The target is a DUF3499 domain-containing protein from Streptomyces, possibly just one domain of it.

Target sequence: MMPPMCAVCPDTPHADKPLSRFTLVYFRATRTYDDDWVGHPENAVWFCDDHAHLAEGLTDLTAPEALARIPAR

Starting antibody Fv, numbered sequentially along each chain: VH: QVQLVQSGAEVKKPGASVKVSCKVSGYPLEFLITHWVRQAPGKGLEWMGGFISAYGKPIYAQKFQGRVTMTEDTSTDTAYMELSSLRSEDTAVYYCATEVERIKDGPVSRPWGRGTLVTVSS VL: QSALTQPPSASGSPGQSVTISCTGTSSDIGGGDYVSWYQQHPGKAPKLMIYEASKRASGVPDRFSGSKSGNTASLTVSGLQAEDEADYYCSSWDGTLHEWVFGTGTKVTVL

Computed backbone of the complex, before any changes:
């Protein structure tokens, strides 16, 4: 299983930055999902708490549209 | 059931490039992470990189930075790995493997392709 | 990149248990629970057995168990059967290098 990875700084959970410092940000969905869906929806993106603020005001966009406006490392 | 069909074996000369394909059926590639792993004859497994479809970008192992390119075409559900500047030590079976990036608990499987033998010889 | 260290071989008789170690560093095994174990029979692709250090993949019997402590992960195969004869690889995410690292592999022989 791939660990959570910040879309901006590709940081992943480790001793100095545990999983609690990462959050899923949901952008505009392009499909619906059944209640029992366990997979990663196309509109969900991990951000660390250092970079989650960069998604503010972009959640009405799809994930590809939003990520194109957010600088990557 | 997810199935991965890889392109056929290839024979290359040193300095050439190879592009291996991995066609995914039974699940949309756009919801997957695709890993590329190689195994030289009689040797262990080596992770080359992966493509995170949700982010639209790859992560490469440091050893292969600058030589490897991983892409995908979600309209054909096909993942690609291209390795350039081939050397004899790049002779290996190249595997693709997929996983669902999960956000909830549930059954876990990791389907693998059957492998693509790439032989690099002069 | 440094491989995770595994013993090159291990053996046991049918019904016995075998434990395989996988030793890394604080950047990989010691950094989190992103440790996996793969079984590979000759001529076949690897099969995921254990993920997240101790969770069994779908369809894997409960005689396969994983654990970790510090920089060392372990796979235990109890109740050995003939079909358990295979190569076993650990892998771990390295949070510093941002890549997966495989172990050197262990050939398990059922006597």
């Amino acid at each position: 299983m791939m660990p959570p990875m910040c879309a901006v700084c590709p940081d992943t959970p480790h001793a100095d930055k545990p999983l609690s410092r990462f959050t899923l940000v949901y952008f505009r969905a392009t499909r619906t999902y059944d209640d029992d869906w366990v997979g990663h929806p196309e509109n969900a993106v991990w951000f660390c708490d250092d970079h989650a603020h960069l998604a503010e005001g972009l959640t009405d966009l799809t994930a590809p549209e939003a990520l194109a406006r957010i600088p990557a490392r | 059931q997810v199935q991965l069909v890889q392109s056929g074996a290839e024979v290359k000369k040193p300095g050439a490039s190879v592009k291996v394909s991995c066609k995914v059926s039974g699940y949309p590639l756009e919801f997957l992470i695709t890993h590329w792993v190689r195994q030289a004859p009689g040797k262990g497994l080596e992770w080359m990189g992966g493509f995170i479809s949700a982010y639209g970008k790859p992560i490469y192992a440091q050893k292969f930075q600058g030589r490897v390119t991983m892409t995908e075409d979600t309209s054909t559900d096909t993942a690609y790995m291209e390795l350039s500047s081939l050397r004899s030590e790049d002779t290996a079976v190249y595997y693709c493997a997929t996983e669902v990036e999960r956000i909830k608990d549930g059954p876990v499987s990791r389907p693998w392709g059957r492998g693509t033998l790439v032989t690099v010889s002069s | 990149q440094s491989a995770l260290t595994q013993p090159p071989s291990a053996s046991g008789s049918p019904g016995q248990s075998v434990t395989i170690s996988c030793t890394g560093t604080s950047s990989d095994i010691g950094g989190g629970d992103y440790v996996s174990w793969y079984q590979q029979h000759p001529g076949k692709a690897p099969k995921l057995m254990i993920y997240e250090a101790s969770k069994r993949a779908s369809g894997v019997p409960d005689r396969f168990s994983g654990s970790k402590s510090g920089n060392t992960a372990s796979l235990t195969v109890s109740g050995l059967q003939a079909e358990d004869e295979a190569d076993y690889y650990c892998s771990s995410w390295d949070g510093t290098l941002h890549e997966w690292v495989f172990g050197t592999g262990t050939k398990v022989t059922v006597l």

All structures and binding outcomes here are computed predictions, with no experimental measurements behind them.

## Step 1: Heavy-chain 103 and 108

In CDR-H3, heavy-chain Ile103 lies against target Leu24, His40 and Pro41 and makes a backbone hydrogen bond with Val38, while heavy-chain Val108 grazes target Met1. Should I103L+V108F be avoided?

Result: No, it boosts predicted binding and becomes the running best. Leu103 keeps the packing, though not the hydrogen bond, and Phe108 settles against target Met1. The larger ring may cover that greasy side chain better, but neither substitution is tested alone.

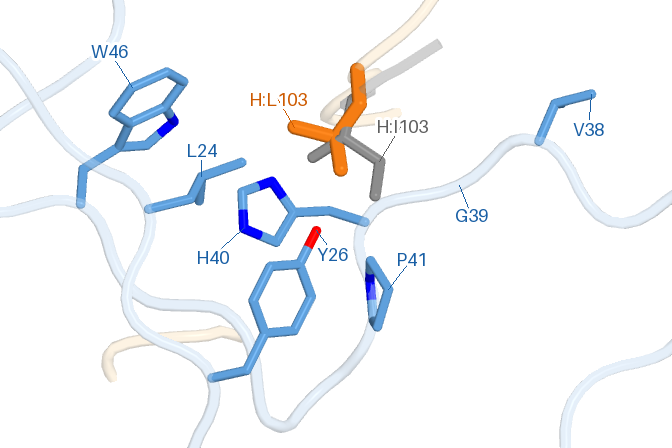
Heavy-chain I103L near target Leu24, His40 and Pro41, with the old side chain gray, the new one orange and target residues blue. Only one of the repeated predictions is pictured each time, with dashes for its possible hydrogen bonds; a bond that most other predictions lack is treated as absent in the text.

## Step 2: Heavy-chain 55

Heavy-chain Tyr55, in CDR-H2, hydrogen-bonds to the backbone of target Met5 and Trp46 and rests on Met5, Ala7 and Val45. Would a Y55P variant be expected to lose grip?

Result: Yes, its predicted grip loosens. Proline only brushes target Leu67, probably because it has neither tyrosine's reach nor its hydroxyl.

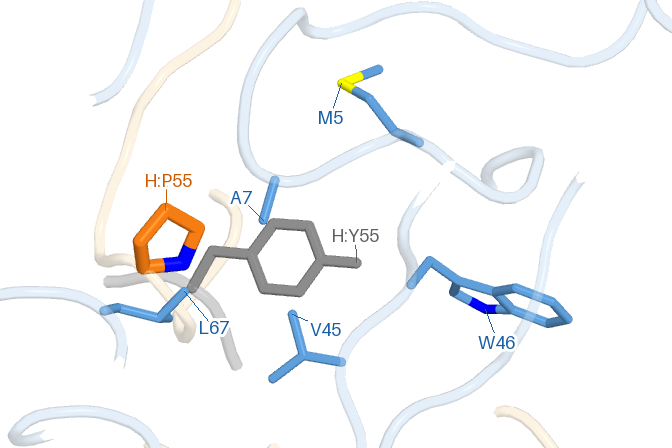
Heavy-chain Y55P with target Met5, Ala7, Val45, Trp46 and Leu67.

## Step 3: Heavy-chain 59, light-chain 34 and 36

Heavy-chain Ile59 contacts target Met5, light-chain Tyr34 covers target Pro3 and Pro4, and light-chain Ser36 grazes target Met1. Would heavy-chain I59A with light-chain Y34A+S36M be a step backward?

Result: Yes, predicted binding worsens sharply. No reliable bound arrangement emerges. The alanines plausibly strip away nonpolar surface that holds the target's N-terminal stretch, though the methionine could also interfere.

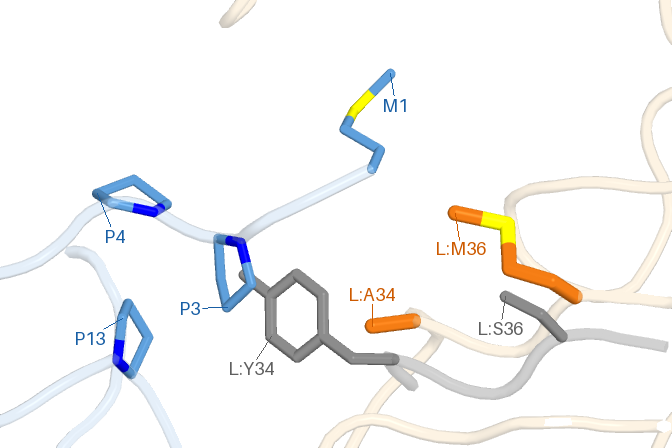
Light-chain Y34A+S36M with target Met1, Pro3, Pro4 and Pro13.

## Step 4: Heavy-chain 31 and 103, light-chain 36

Heavy-chain Phe31 sits against target Arg31, Tyr33 and Trp37, and heavy-chain Leu103 against target Leu24, His40 and Pro41. Light-chain Ser36 just reaches target Met1. Does heavy-chain F31H+L103F with light-chain S36R send predicted binding up, down or flat?

Result: Down. Heavy-chain His31 hydrogen-bonds to target Arg31 but leaves Tyr33, and heavy-chain Phe103 trades target His40 for Trp46. Light-chain Arg36 makes only glancing contact. The new contacts may not repay the lost packing.

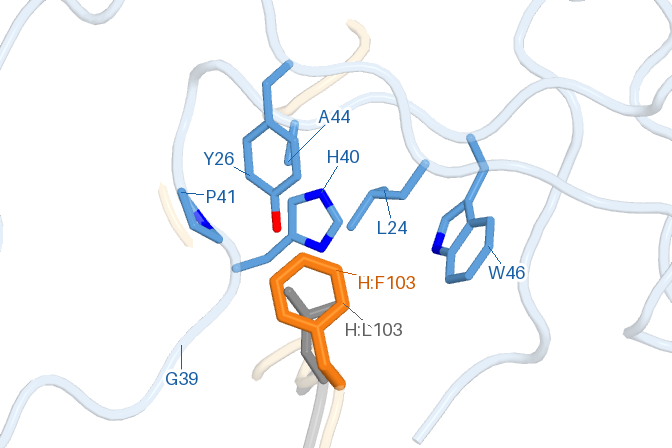
Heavy-chain L103F with target Leu24, His40, Pro41 and Trp46.

## Step 5: Heavy-chain 55 and 103, light-chain 98

Heavy-chain Tyr55 bonds to the target backbone at Met5 and Trp46, and heavy-chain Leu103 meets target Leu24, His40 and Pro41. Light-chain His98 touches target Pro10 and hydrogen-bonds to its backbone. Is predicted binding increased, decreased or unchanged by heavy-chain Y55W+L103S with light-chain H98Y?

Result: Decreased. Heavy-chain Trp55 packs along target Met5 to Ala7 without tyrosine's hydrogen bonds. Heavy-chain Ser103 bonds to the target Gly39 backbone but abandons Leu24 and Pro41, while light-chain Tyr98 spans target Pro10 and Asp11. Either heavy-chain loss could explain the decline.

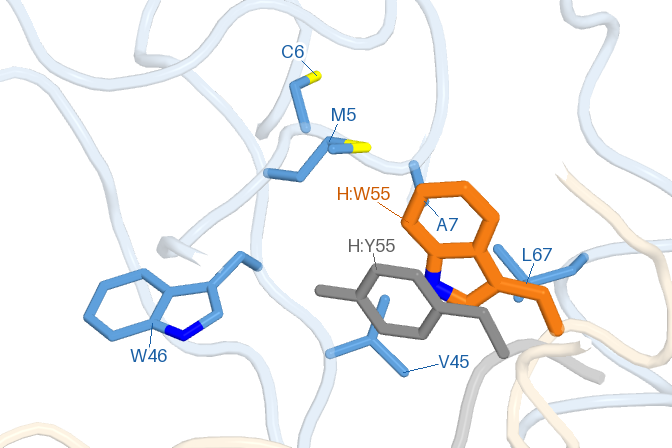
Heavy-chain Y55W with target Met5, Cys6, Ala7 and Leu67.

## Step 6: Heavy-chain 99

Heavy-chain Glu99, in CDR-H3, lies against target Met1 and hydrogen-bonds to the backbone of Met2. Should E99I be avoided?

Result: Yes, predicted binding drops steeply. The complex can no longer be modelled with confidence. Despite the neighboring methionines, this site probably needs a polar partner for the target's backbone, and the negative charge may also suit its amino terminus.

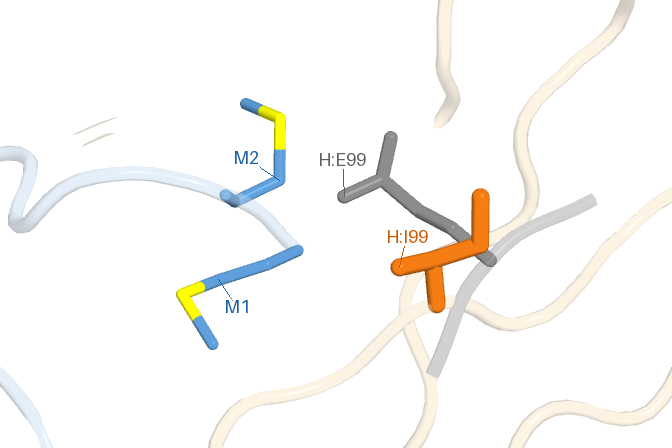
Heavy-chain E99I with target Met1 and Met2.

## Step 7: Heavy-chain 100

Heavy-chain Val100 makes only faint contact with target Gly39. If the V100R variant were made, would it be expected to lose grip?

Result: No, its predicted grip stays about the same, and the running best is retained. Arginine finds no lasting partner, although heavy-chain Lys104 regains contact with target Val38. This side chain seems to contribute little.

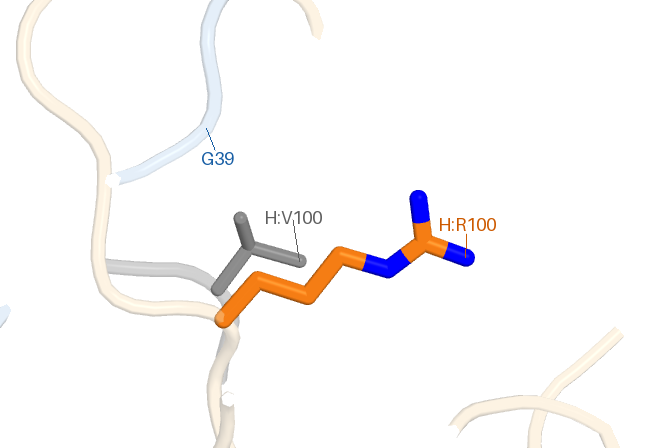
Heavy-chain V100R with target Gly39.

## Step 8: Heavy-chain 55, light-chain 34 and 100

Heavy-chain Tyr55 bonds to the backbone of target Met5 and Trp46. Light-chain Tyr34 rests on target Pro3 and Pro4, and light-chain Trp100 on target Met1 and Met2. Would heavy-chain Y55W with light-chain Y34F+W100M be a step backward?

Result: Yes, modelled binding worsens. Light-chain Phe34 keeps its proline contacts and adds target Pro13, but light-chain Met100 lets go of target Met2. Heavy-chain Trp55 again lacks the hydrogen bonds. Those losses likely outweigh the added packing.

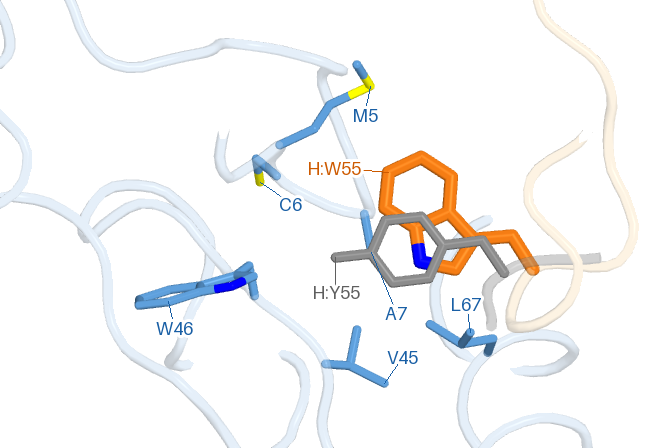
Heavy-chain Y55W with target Met5, Cys6, Ala7, Val45 and Trp46.

## Step 9: Heavy-chain 55

Besides its hydrogen bonds, heavy-chain Tyr55 lays its ring against target Met5, Ala7 and Val45. Up, down or flat: how does Y55D affect predicted binding?

Result: Down. Aspartate holds no consistent contact with the target. Polarity alone appears insufficient, since this short, charged side chain is a poor match for a nonpolar patch.

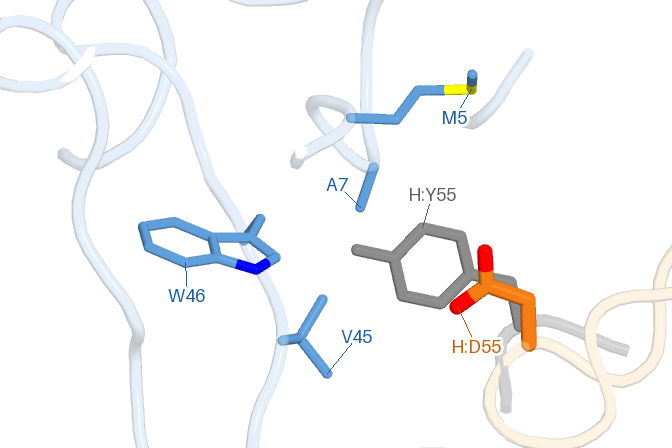
Heavy-chain Y55D with target Met5, Ala7, Val45 and Trp46.

## Step 10: Heavy-chain 55 and 57

Heavy-chain Tyr55 hydrogen-bonds to the target backbone at Met5 and Trp46, and heavy-chain Lys57 does so at target Ala7. Does Y55F+K57Y leave predicted binding increased, decreased or unchanged?

Result: Decreased. Neither new ring stays on the target. Phenylalanine lacks only the hydroxyl, which suggests that this group holds the ring in place, although the simultaneous loss of lysine clouds the comparison.

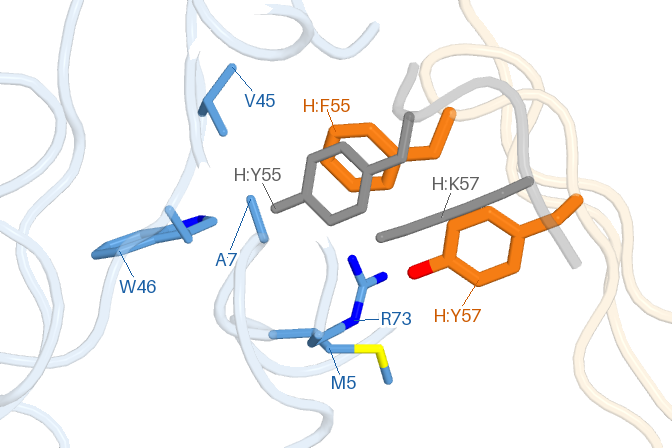
Heavy-chain Y55F+K57Y with target Met5, Ala7, Val45 and Trp46.

## Step 11: Heavy-chain 35 and 52

Heavy-chain His35 lightly touches target Met2, and heavy-chain Ile52 does the same to target Met5. Should H35P+I52R be avoided?

Result: Yes, predicted binding drops. Neither replacement engages the target, and CDR-H3 contacts shift, with heavy-chain Phe108 leaving target Met1. Because the original contacts are so slight, the cost may come from disturbing the antibody's own structure.

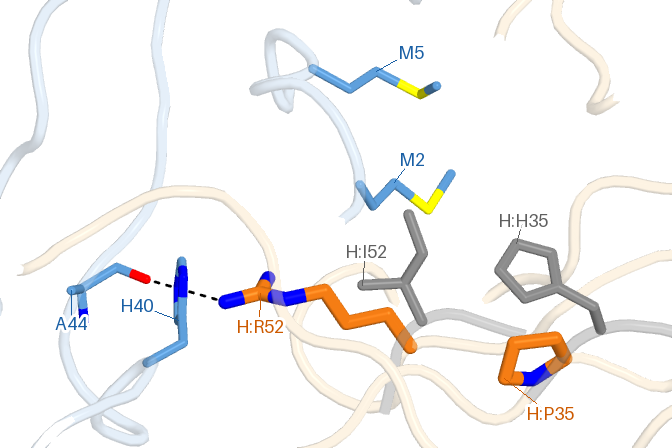
Heavy-chain H35P+I52R with target Met2, Met5, His40 and Ala44.

## Step 12: Heavy-chain 101

Heavy-chain Glu101 leans on target His40, and their backbones share a hydrogen bond. Would an E101M variant be expected to lose grip?

Result: No, its predicted grip tightens, and it becomes the running best. Methionine preserves the His40 contacts. Nearby, heavy-chain Leu103 reaches target Trp46, heavy-chain Lys104 pairs backbones with target Val38, and heavy-chain Glu99 packs against target Met2. An uncharged side chain may let the whole loop sit closer.

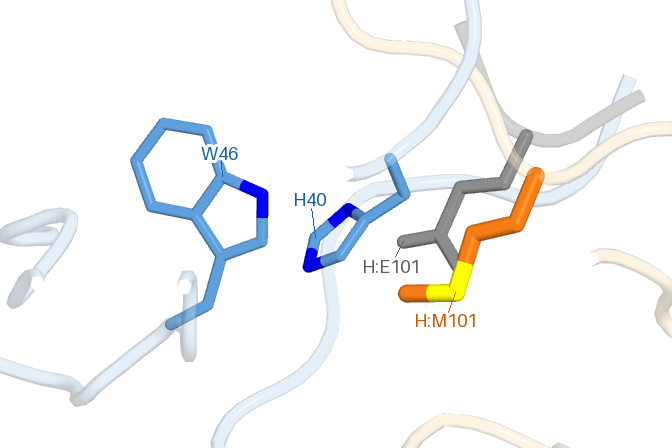
Heavy-chain E101M with target His40 and Trp46.

## Step 13: Light-chain 31

Light-chain Gly31, in CDR-L1, forms a backbone-to-backbone hydrogen bond with target Ala15. Would G31K be a step backward?

Result: Yes, computed binding worsens. Lysine lies against target His14, but the Ala15 bond disappears, as does the contact of light-chain Glu52 with target Met1. Glycine may permit a loop shape or close approach that lysine hinders.

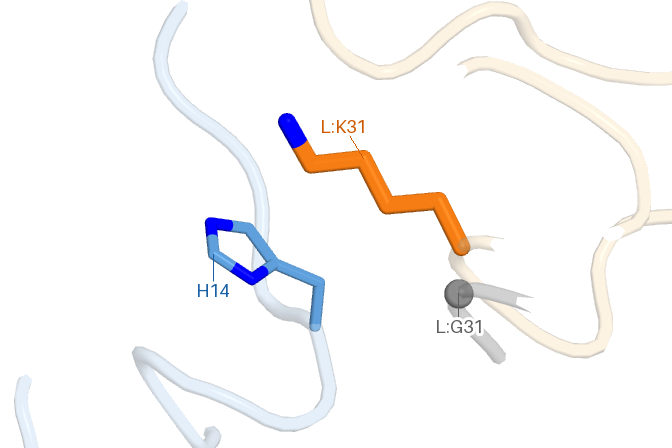
Light-chain G31K with target His14.

## Step 14: Heavy-chain 31 and 100, light-chain 98

Heavy-chain Phe31 contacts target Arg31, Tyr33 and Trp37, heavy-chain Val100 skims target Gly39, and light-chain His98 rests on target Pro10. Is predicted binding up, down or flat with heavy-chain F31E+V100N and light-chain H98F?

Result: Far down. Heavy-chain Glu31 gains a salt bridge to target Arg31 and a hydrogen bond to Tyr33 but loses Trp37. Heavy-chain Asn100 remains peripheral, and light-chain Phe98 broadens its packing. CDR-H3 also loses its backbone pairing with target Val38. The new polar contacts apparently cannot offset these losses.

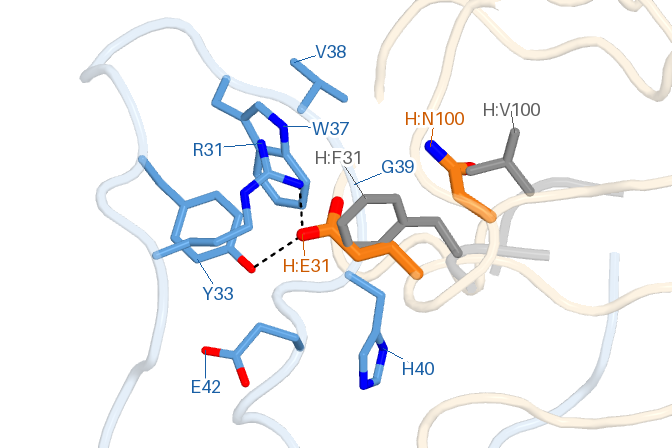
Heavy-chain F31E+V100N with target Arg31, Tyr33, Trp37, Val38 and Gly39.

## Step 15: Heavy-chain 30 and 99

Heavy-chain Glu30 forms a salt bridge with target Arg31. Heavy-chain Glu99 contacts target Met1 and Met2, bonding to the latter's backbone. Is predicted binding increased, decreased or unchanged by E30D+E99L?

Result: Greatly decreased. Asp30 keeps the salt bridge, whereas Leu99 retains only target Met1, and heavy-chain Leu103 loses its hold on target Val38 and Trp46. Given step 6, removing Glu99 is the likelier cause.

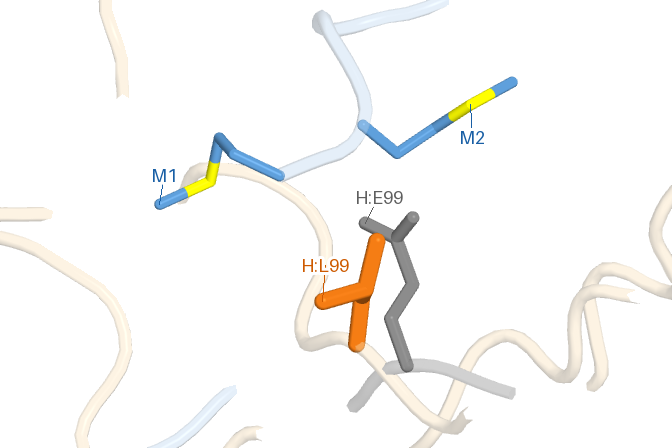
Heavy-chain E99L with target Met1 and Met2.

## Step 16: Heavy-chain 55 and 103, light-chain 51

Heavy-chain Tyr55 bonds to the backbone of target Met5 and Trp46, and heavy-chain Leu103 now contacts target Leu24, His40, Pro41 and Trp46. Light-chain Tyr51, in the framework, grazes target Met1. Should heavy-chain Y55R+L103I with light-chain Y51F be avoided?

Result: Yes, predicted binding drops heavily. Heavy-chain Arg55 keeps only target Val45, and heavy-chain Ile103 misses target Trp46, although light-chain Phe51 closes on target Met1. Heavy-chain Lys57 also loses its bond to target Ala7, so a dislodged CDR-H2 is a plausible contributor.

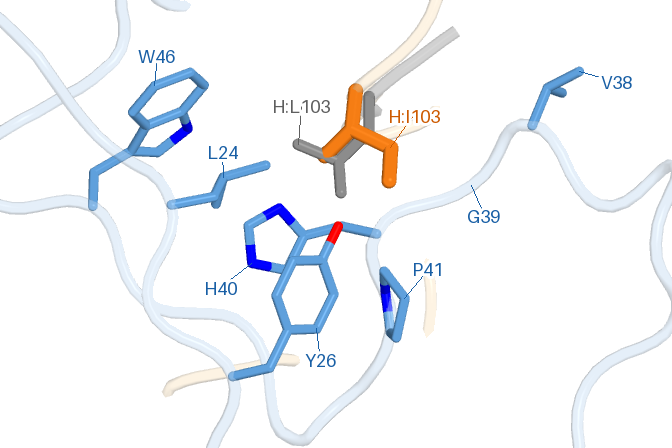
Heavy-chain L103I with target Leu24, His40, Pro41 and Trp46.

## Step 17: Heavy-chain 105, light-chain 36 and 100

Heavy-chain Asp105 brushes target Val38 and light-chain Ser36 brushes target Met1, while light-chain Trp100 covers target Met1 and Met2. Would heavy-chain D105M with light-chain S36K+W100L be expected to lose grip?

Result: Yes, its predicted grip loosens greatly. Heavy-chain Met105 and light-chain Lys36 stay marginal, light-chain Leu100 falls out of contact, and CDR-H3 loses backbone bonds to target Val38 and His40. Leucine may be too small to replace tryptophan, though its effect is not isolated.

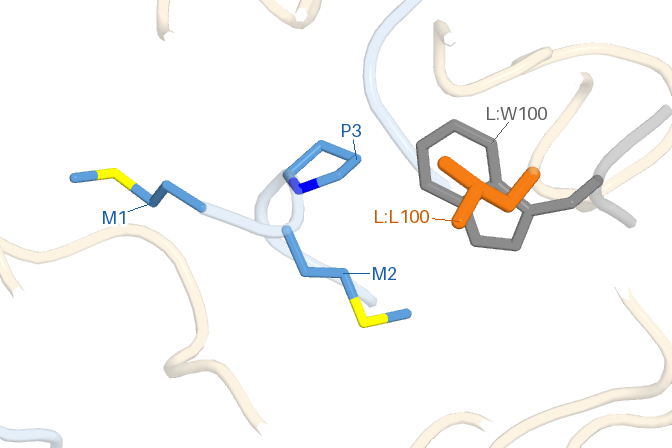
Light-chain W100L with target Met1, Met2 and Pro3.

## Step 18: Heavy-chain 57 and 59, light-chain 98

Heavy-chain Lys57 hydrogen-bonds to the target Ala7 backbone, heavy-chain Ile59 touches target Met5, and light-chain His98 sits on target Pro10. Would heavy-chain K57R+I59V with light-chain H98Y be a step backward?

Result: No, it is a predicted step forward and becomes the running best. Heavy-chain Arg57 keeps the hydrogen bond and reaches target Ala72, heavy-chain Val59 still meets target Met5, and light-chain Tyr98 adds target Asp11. Extending contacts while preserving existing ones probably helps, but credit cannot be divided. H98Y also appears in step 5, where its companions may mask any benefit.

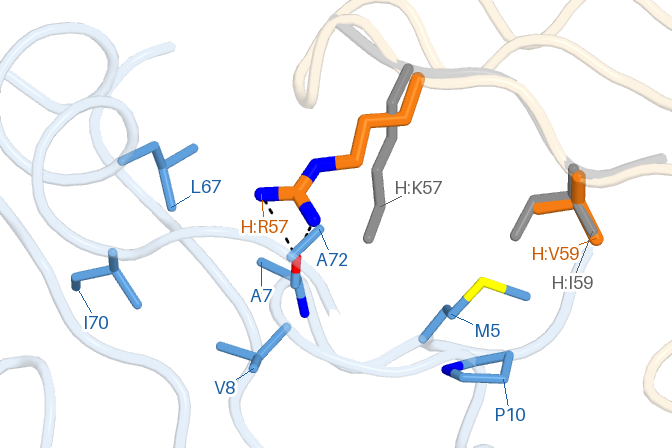
Heavy-chain K57R+I59V with target Met5, Ala7 and Ala72.

## The final design

The overall best carries heavy-chain K57R+I59V+E101M+I103L+V108F and light-chain H98Y. It is predicted to bind far better than the start, with moderate confidence in the modelled interface.

Final sequence: VH: QVQLVQSGAEVKKPGASVKVSCKVSGYPLEFLITHWVRQAPGKGLEWMGGFISAYGRPVYAQKFQGRVTMTEDTSTDTAYMELSSLRSEDTAVYYCATEVMRLKDGPFSRPWGRGTLVTVSS VL: QSALTQPPSASGSPGQSVTISCTGTSSDIGGGDYVSWYQQHPGKAPKLMIYEASKRASGVPDRFSGSKSGNTASLTVSGLQAEDEADYYCSSWDGTLYEWVFGTGTKVTVL

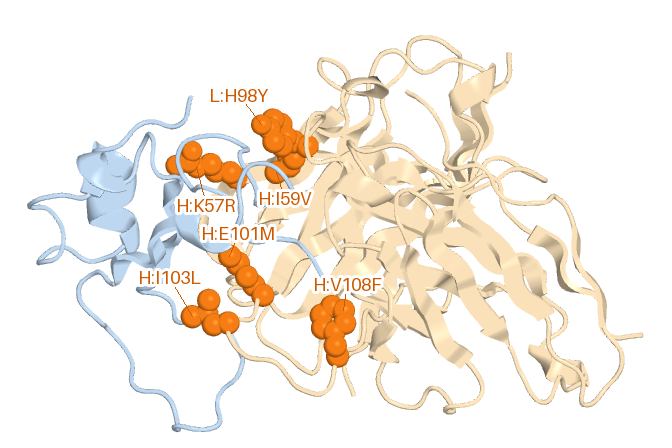
The whole final complex, with the target pale blue, the binder pale orange and side chains that differ from the start as orange spheres.

## What does this target want from a binder?

The predictions favor enclosing the target's Met1 to Met5 stretch with nonpolar side chains, including heavy-chain Phe108 and Val59 and light-chain Tyr34, Trp93 and Trp100, while retaining polar partners for its backbone. The best-supported partners are heavy-chain Glu99 and Tyr55, since every variant replacing either fares worse.

Around target Val38 to Pro41 and Trp46, they favor uncharged heavy-chain Met101 and Leu103, with CDR-H3 backbone pairing intact. Heavy-chain Phe31 supplies an aromatic face for target Tyr33 and Trp37, and light-chain Gly31 allows backbone bonding to target Ala15. Larger side chains appear to suit heavy-chain 57 and light-chain 98 when, like arginine and tyrosine respectively, they keep contact and extend it.

The predictions argue against making heavy-chain 99 hydrophobic, replacing heavy-chain Tyr55 or putting lysine at light-chain 31. Less directly, they discourage shrinking the aromatics around the target's N-terminus or trading established packing for a new salt bridge or hydrogen bond.